# A nanobody against a bacterial DUF3717 protein

The starting design was a 124-residue nanobody, modelled with all three CDR loops against a small bacterial DUF3717 domain-containing protein.

Target sequence: MPTFDEIKKALNTCMVAEPAVDFVLSKDANQLCTVFAEMMHFKQTERPLGTLSDKQVIAYQRWRDSMK

Starting nanobody: QVQLVESGGGLVQAGGSLRLSCAASRRSLILYTRAWFRQAPGKEREFVAKIIVAAGYTTYGDSVKGRFTISRDKGKNTVYLQMDSLKPEDTAVYYCAAVNLVDDSDSEEDFAYWGQGTQVTVSS

Here is the predicted structure of the unmutated complex.
């Protein structure tokens, strides 16, 4: 179950590797940024994967795995 | 190297409004988190407002909620602070700050880039 810090780390890793172009986020960065913003708004410390869309899960797993 | 330049400060009567701007001089570095801090004479620097530009997420210090609005120009590397219903206690030097990461902290030590500040004076 991803924590807020794990989502934040995945998002920042993604944005370093795939930086925004003309202030448009990459597809993965956009997915992760949506999750990050929701968790901040609702004060979530953890987010069950079952509550994420398929695209959000794929983006999270891809960038989580790249940090290994 | 990145330079942040504040503008829009000045003298205003209590109850008035001002709009501050913070332009970043280097477009090749994306500053994903932008913030405003302020410092009144004899006081510690205080968090005012933050925008996580990538997410469009904004947060505010308790003393300014409902009166101040942080925003950005989507086509430019510029962030604004709209200050309404100004009070004498809002008198301070206002600093813009930035970092090239998404960051949820309100602590000044998490920001890598700072402007020189702009004076806002609110008379009673």
């Amino acid at each position: 179950m991803p924590t807020f810090d794990e989502i934040k780390k995945a998002l920042n890793t993604c944005m370093v590797a795939e930086p925004a172009v003309d202030f448009v986020l990459s597809k993965d960065a956009n997915q992760l940024c949506t999750v990050f913003a929701e968790m901040m708004h609702f004060k979530q410390t953890e987010r069950p994967l079952g509550t994420l869309s398929d695209k959000q899960v794929i983006a999270y797993q891809r960038w989580r795995d790249s940090m290994k | 190297q990145v330079q942040l330049v504040e503008s829009g400060g000045g003298l205003v009567q209590a109850g008035g409004s001002l709009r501050l701007s913070c332009a970043a001089s280097r477009r090749s570095l994306i500053l994903y988190t932008r913030a405003w801090f302020r410092q009144a004479p004899g006081k510690e620097r205080e968090f005012v407002a933050k925008i996580i530009v990538a997410a469009g997420y904004t947060t505010y210090g308790d003393s300014v909620k409902g009166r101040f609005t942080i925003s950005r120009d989507k086509g430019k590397n510029t962030v604004y602070l709209q200050m309404d219903s100004l009070k004498p206690e809002d008198t301070a030097v206002y600093y813009c700050a930035a970092v090239n990461l998404v960051d949820d902290s309100d602590s000044e030590e998490d920001f890598a880039y700072w402007g020189q500040g702009t004076q806002v004076t609110v008379s009673s």

Residues are numbered sequentially along each chain, not by an antibody scheme. In CDR1, Y32 lay against target M15 and hydrogen bonded to the backbone of target A20, while framework residue N77 touched target F23. In CDR2, I52 rested on target F36 and M40, and A54 on target L25. Y57, in the same loop, leaned on target M40 and H41 and hydrogen bonded to the M40 backbone.

From CDR3, L101 met target N12, while V102 sat among target L11, M15 and F36 and used its backbone to hydrogen bond with N12. Further along, D104 touched target F4 and formed a salt bridge with target K8.

Every structure and every effect on binding described here was computed, and none was measured in the lab.

## CDR2 and the helix around target F36

Round 1 made A54Y+A55W, and the predicted effect was neutral, so the starting design remained the running best. Y54 kept the contact with target L25 and reached target F23, hydrogen bonding to its backbone. Where A55 had only grazed target C33 and A37, W55 lay against both and against F36. The contacts do not explain why this broader footprint brought no gain.

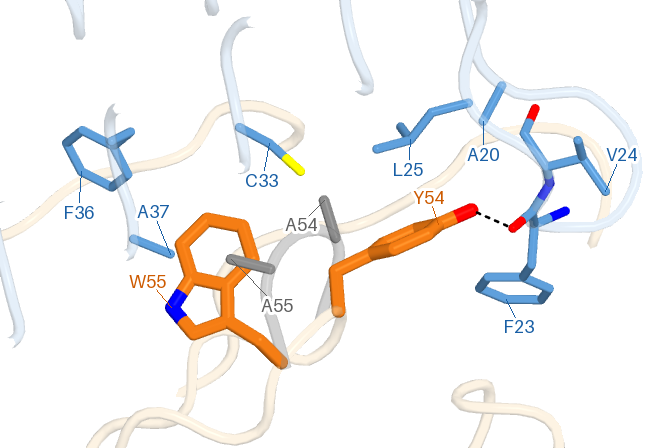
A54Y+A55W near target F23, L25, C33, F36 and A37, with old side chains in gray, new ones in orange and target residues in blue. In every panel, a dashed line is a polar contact in that particular model; some don't hold up in repeat predictions, and the text doesn't count them.

In round 2, A55I+Y57F had a positive predicted effect and became the running best. I55 settled against target C33, F36 and A37. F57, lacking the tyrosine hydroxyl, stayed on target M40 but gave up the hydrogen bond and the contact with target H41. Binder A54 also eased away from target L25. Isoleucine plausibly covered this nonpolar patch better than alanine, but the changes came together and neither can be credited alone.

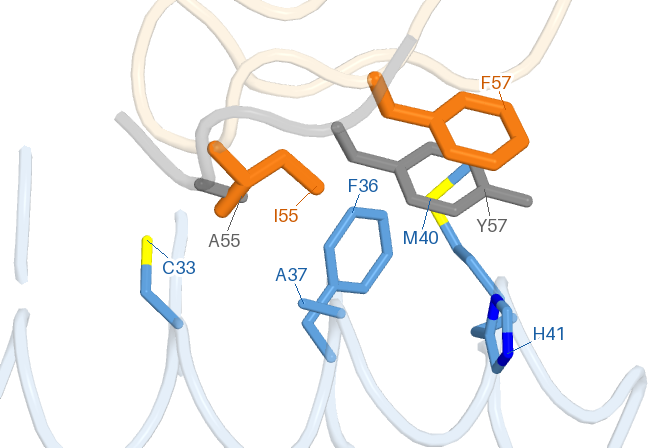
A55I+Y57F beside target C33, F36, A37, M40 and H41.

## CDR3 and CDR1 around target M15

Round 3 tried V102H, with a strongly negative predicted effect. The valine had sat among target L11, M15 and F36, its backbone bonded to target N12. The variant could not be placed reliably on the target, so there were no new contacts to read. Presumably a larger, polar ring fitted poorly in a hydrophobic site that suited a compact side chain. V102 stayed.

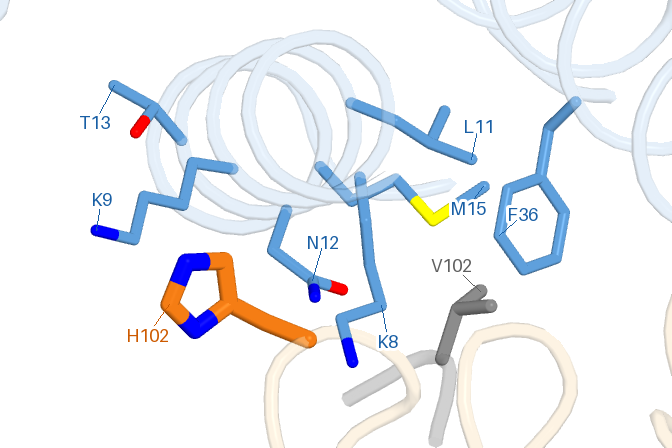
V102H laid onto the earlier design's pose, among target L11, N12, M15 and F36.

For I30P, in round 4, the predicted effect was positive, and the proline was carried forward. In the running best, I30 had touched target F23, whereas P30 met P19 in the same target loop. Proline restricts the backbone, so it may have steadied CDR1 in a useful shape, although the exchange of contacts alone does not establish why it helped.

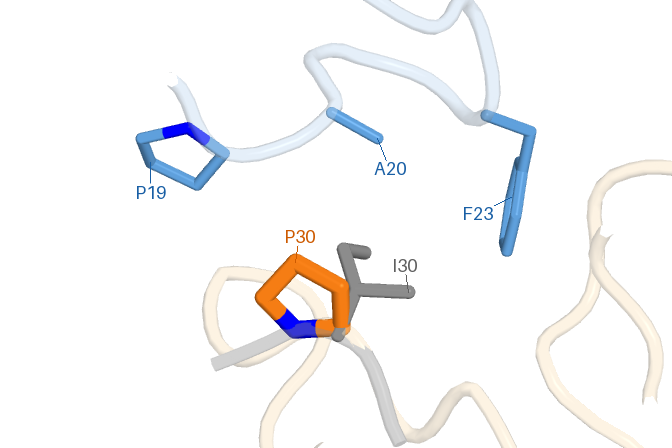
I30P next to target P19, A20 and F23.

Round 5 combined Y32H+D104W, and the predicted effect was negative by a wide margin. Y32 had covered target M15 and A20 and bonded to the A20 backbone, while D104 had touched target F4 and paired with K8. No dependable arrangement emerged for the variant, which was dropped. Histidine has less reach than tyrosine, and tryptophan replaces a charge with bulk, so either could have been responsible.

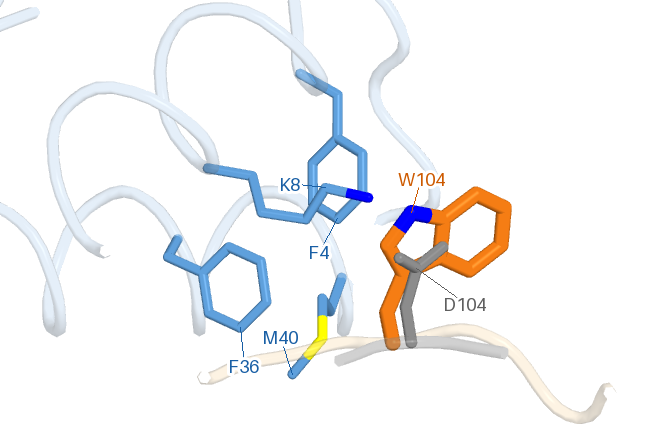
The D104W change with target F4, K8, F36 and M40.

## The rim near target L25 and N12

A54P+D110A gave a positive predicted effect in round 6, and both changes joined the running best. A54 had brushed target M15, L25 and C33, and P54 only skimmed L25 and C33. Binder position 110, in CDR3, made no lasting contact as either residue.

Elsewhere, binder I52 moved from target M40 to F36, binder D104 picked up M40, and binder I55 left target C33. The benefit may therefore have been indirect, through the shape of CDR2 or the removal of a negative charge, and this round could not separate the two.

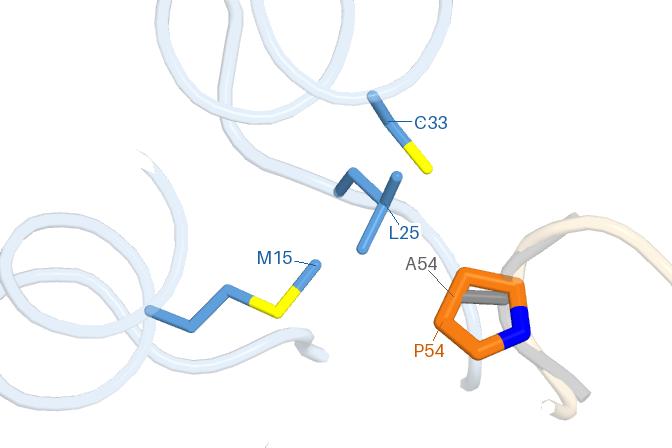
The A54P change near target M15, L25 and C33.

Round 7 introduced Y32R+L101V, whose predicted effect was sharply negative, and neither was kept. R32 still lay on target M15, but it lost target A20 and hydrogen bonded to the M15 backbone instead. V101 touched target N12, as leucine had. Binder P30 came off target P19, while I55 regained target C33. A weaker hold by CDR1 on the target loop is a reasonable reading, though the shorter side chain at 101 may have contributed.

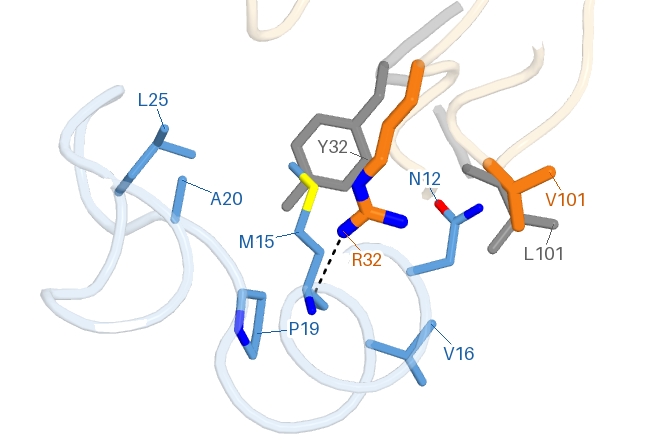
Y32R+L101V with target N12, M15, P19 and A20.

With V53I+L101R in round 8, the predicted effect was positive, making this the new running best. Binder position 53 had no consistent contact before or after, and R101 lay against target N12 just as leucine had. The new contact was between binder I55 and target M40. Arginine may suit a polar neighbour such as asparagine, or I53 may have adjusted CDR2 from behind, but the contacts do not decide between these ideas.

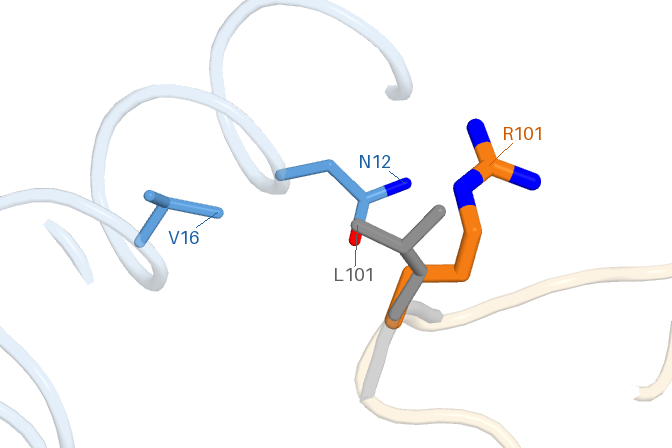
The L101R change beside target N12 and V16.

## The F36 and M40 patch and the A20 loop of the target

Round 9 made the single change I52A and produced a large negative predicted effect. I52 had rested on target F36, whereas alanine no longer engaged the target. The losses spread: binder I55 shifted from target M40 to C33, binder D104 also lost M40, and binder V102 lost target L11. This suggests that the bulk of I52 helped seat both CDR2 and CDR3, and the isoleucine was retained.

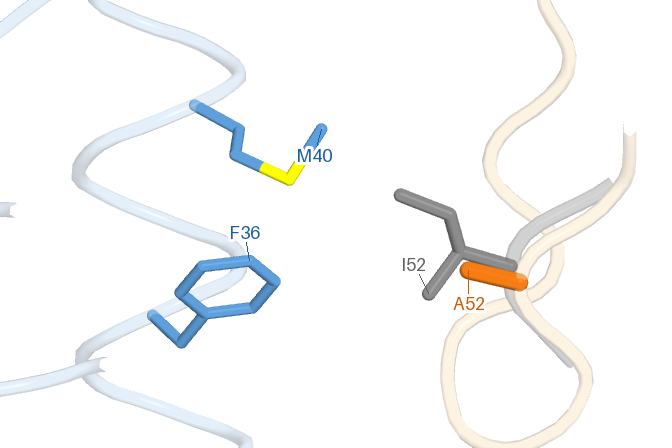
I52A facing target F36 and M40.

In round 10, P30Y+R101L had a strongly negative predicted effect and was discarded. By then P30 made only glancing contact with target P19 and A20, whereas Y30 pressed against both and hydrogen bonded to the A20 backbone. L101 kept the contact with target N12, and binder I55 slipped from target M40 to C33. The richer CDR1 contacts do not account for the decline, which could reflect losing the proline, the arginine or both.

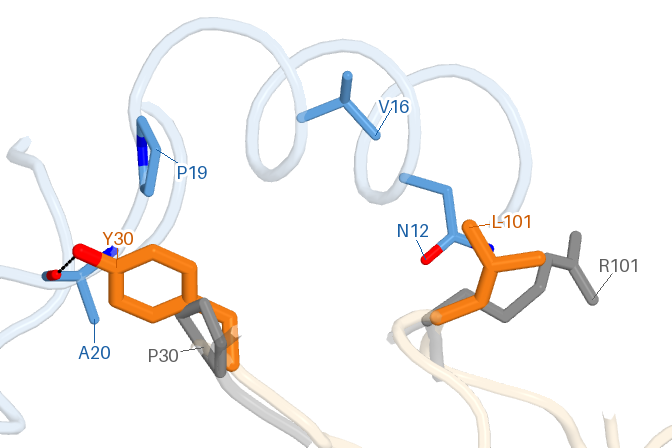
P30Y+R101L with target N12, V16, P19 and A20.

Round 11 tested I55W+D104W, and the predicted effect was heavily negative. I55 had covered target F36, A37 and M40, while D104 had touched target F4 and M40 and paired with K8. The variant found no convincing position on the target and was set aside. Since W55 had been tolerated in round 1, suspicion fell more on W104, although the surrounding sequence had changed in between.

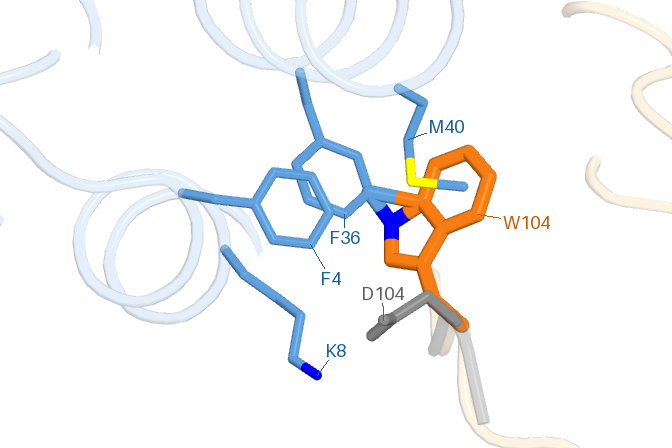
The D104W change among target F4, K8, F36 and M40.

Y32Q came alone in round 12, and its predicted effect was large and negative. Glutamine stayed against target M15 but lost both the contact with target A20 and the hydrogen bond to its backbone. Binder I55 again traded target M40 for C33. This isolated the importance of Y32, which stayed. Its rigid ring probably served both to cover the methionine and to hold a hydroxyl within reach of the target loop.

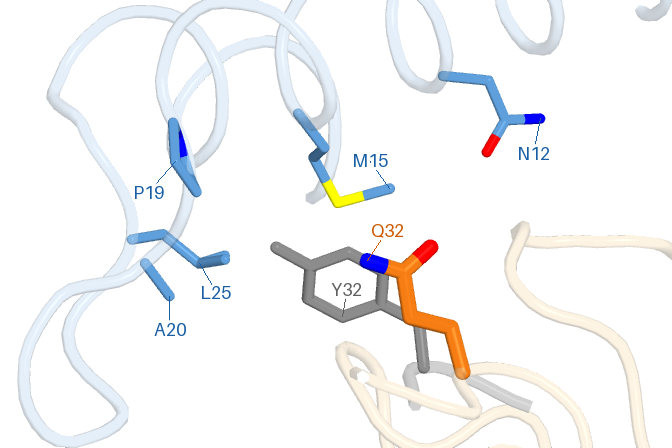
Y32Q near target N12, M15, P19, A20 and L25.

## The helices bearing target K8 and A37

Round 13 made D104Y, for a strongly negative predicted effect. Tyrosine kept the contact with target M40 but lost target F4 and the salt bridge to K8, while binder I55 added target C33. A small acidic side chain complements lysine in a way that a neutral ring cannot, so the lost charge pair was a likely cause, perhaps along with the added bulk. The aspartate remained.

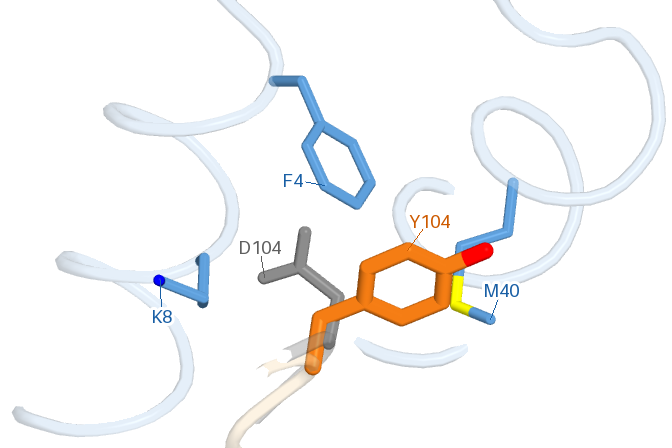
D104Y beside target F4, K8 and M40.

The predicted effect of Y32L+D104N, in round 14, was steeply negative, leaving the running best unchanged. The modelled complex was too uncertain for its contacts to be read. On chemical grounds, a leucine side chain could not reproduce the hydrogen bond from Y32 to target A20, and asparagine could not reproduce the salt bridge from D104 to target K8. How much each mattered was unresolved.

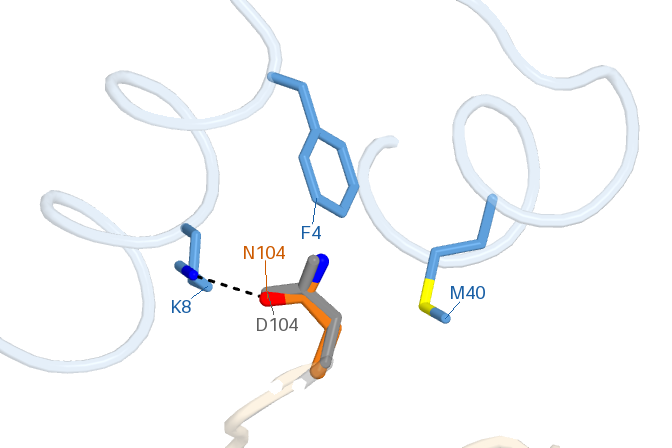
The D104N change with target F4, K8 and M40.

Round 15 paired I55V+R101T, and the predicted effect was strongly negative, so both were dropped. Although only a carbon shorter, V55 kept target A37 while losing F36 and M40. T101 still touched target N12, and target M40 gained binder I52 but lost binder D104. Thinner coverage of the hydrophobic helix face would explain the result, but the loss of arginine could also have played a part.

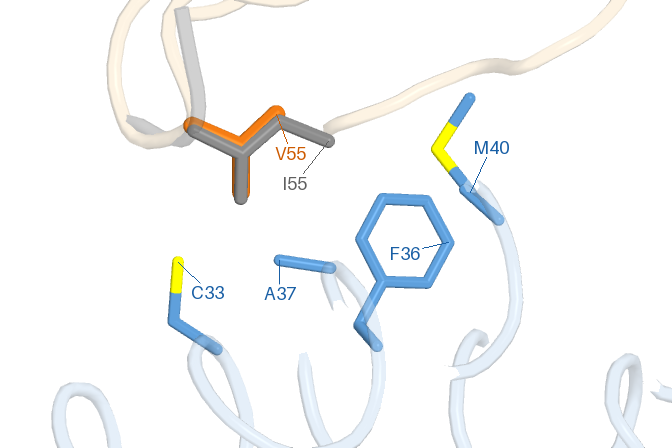
The I55V change against target C33, F36, A37 and M40.

In round 16, I55L+D104N had a large negative predicted effect and was not kept. L55 held target F36 and A37 but took C33 in place of M40. N104 preserved the contacts with target F4 and M40, with a hydrogen bond to K8 replacing the salt bridge. Binder I52 gained target M40, and binder P54 gained target L25. With so much contact preserved, the missing charge was a plausible cause, consistent with the other replacements of D104, though leucine's different branching could not be excluded.

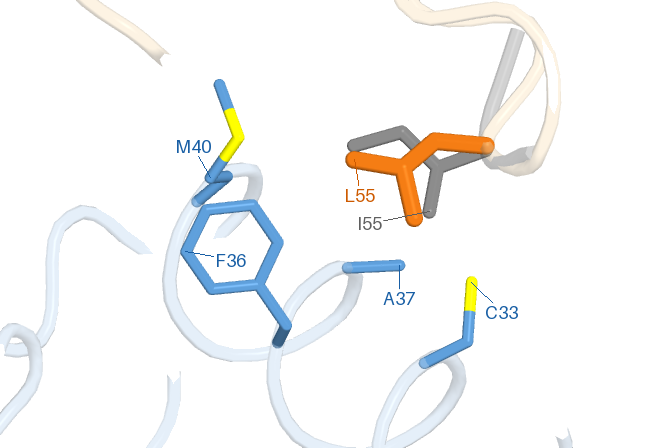
The I55L change against target C33, F36, A37 and M40.

## The whole interface

The overall best was the design from round 8, carrying I30P+V53I+A54P+A55I+Y57F+L101R+D110A. Relative to the start, the predicted effect on binding was strongly positive, although confidence in the modelled interface was only moderate.

Final nanobody: QVQLVESGGGLVQAGGSLRLSCAASRRSLPLYTRAWFRQAPGKEREFVAKIIIPIGFTTYGDSVKGRFTISRDKGKNTVYLQMDSLKPEDTAVYYCAAVNRVDDSDSEEAFAYWGQGTQVTVSS

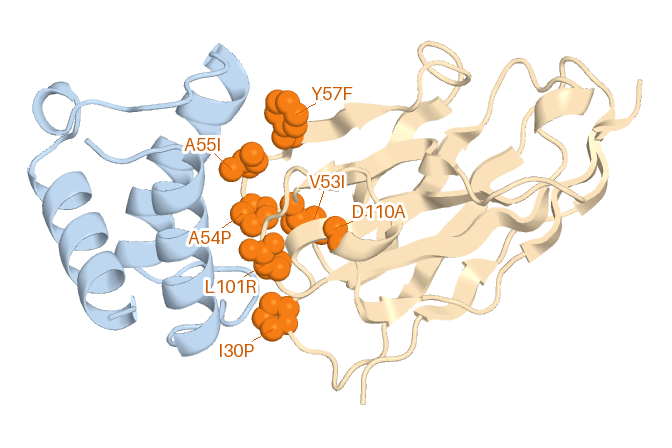
The final complex, with the target in pale blue, the binder in pale orange and side chains that differ from the start as orange spheres.

The predictions favored a binder that covered the target's hydrophobic helices with well-fitted aliphatic side chains and made specific polar contacts beside them. Single changes gave the clearest evidence for four binder positions. These called for tyrosine at 32 to span target M15 and the A20 backbone, isoleucine at 52 to reach target F36, compact valine at 102 among target L11, M15 and F36, and aspartate at 104 opposite target K8. Proline at 30 also helped on its own, despite ending with little direct contact.

The favored interface also had I55 across target F36, A37 and M40, F57 on target M40, and R101 against target N12, though each arrived in a paired change, as did I53, P54 and A110. The predictions argued against shrinking binder residue 52, putting a larger polar ring at 102, replacing the tyrosine at 32 or removing the charge at 104. They also gave no reason to add aromatic bulk at 30, 54 or 55, where variants gained contacts without any gain in predicted binding.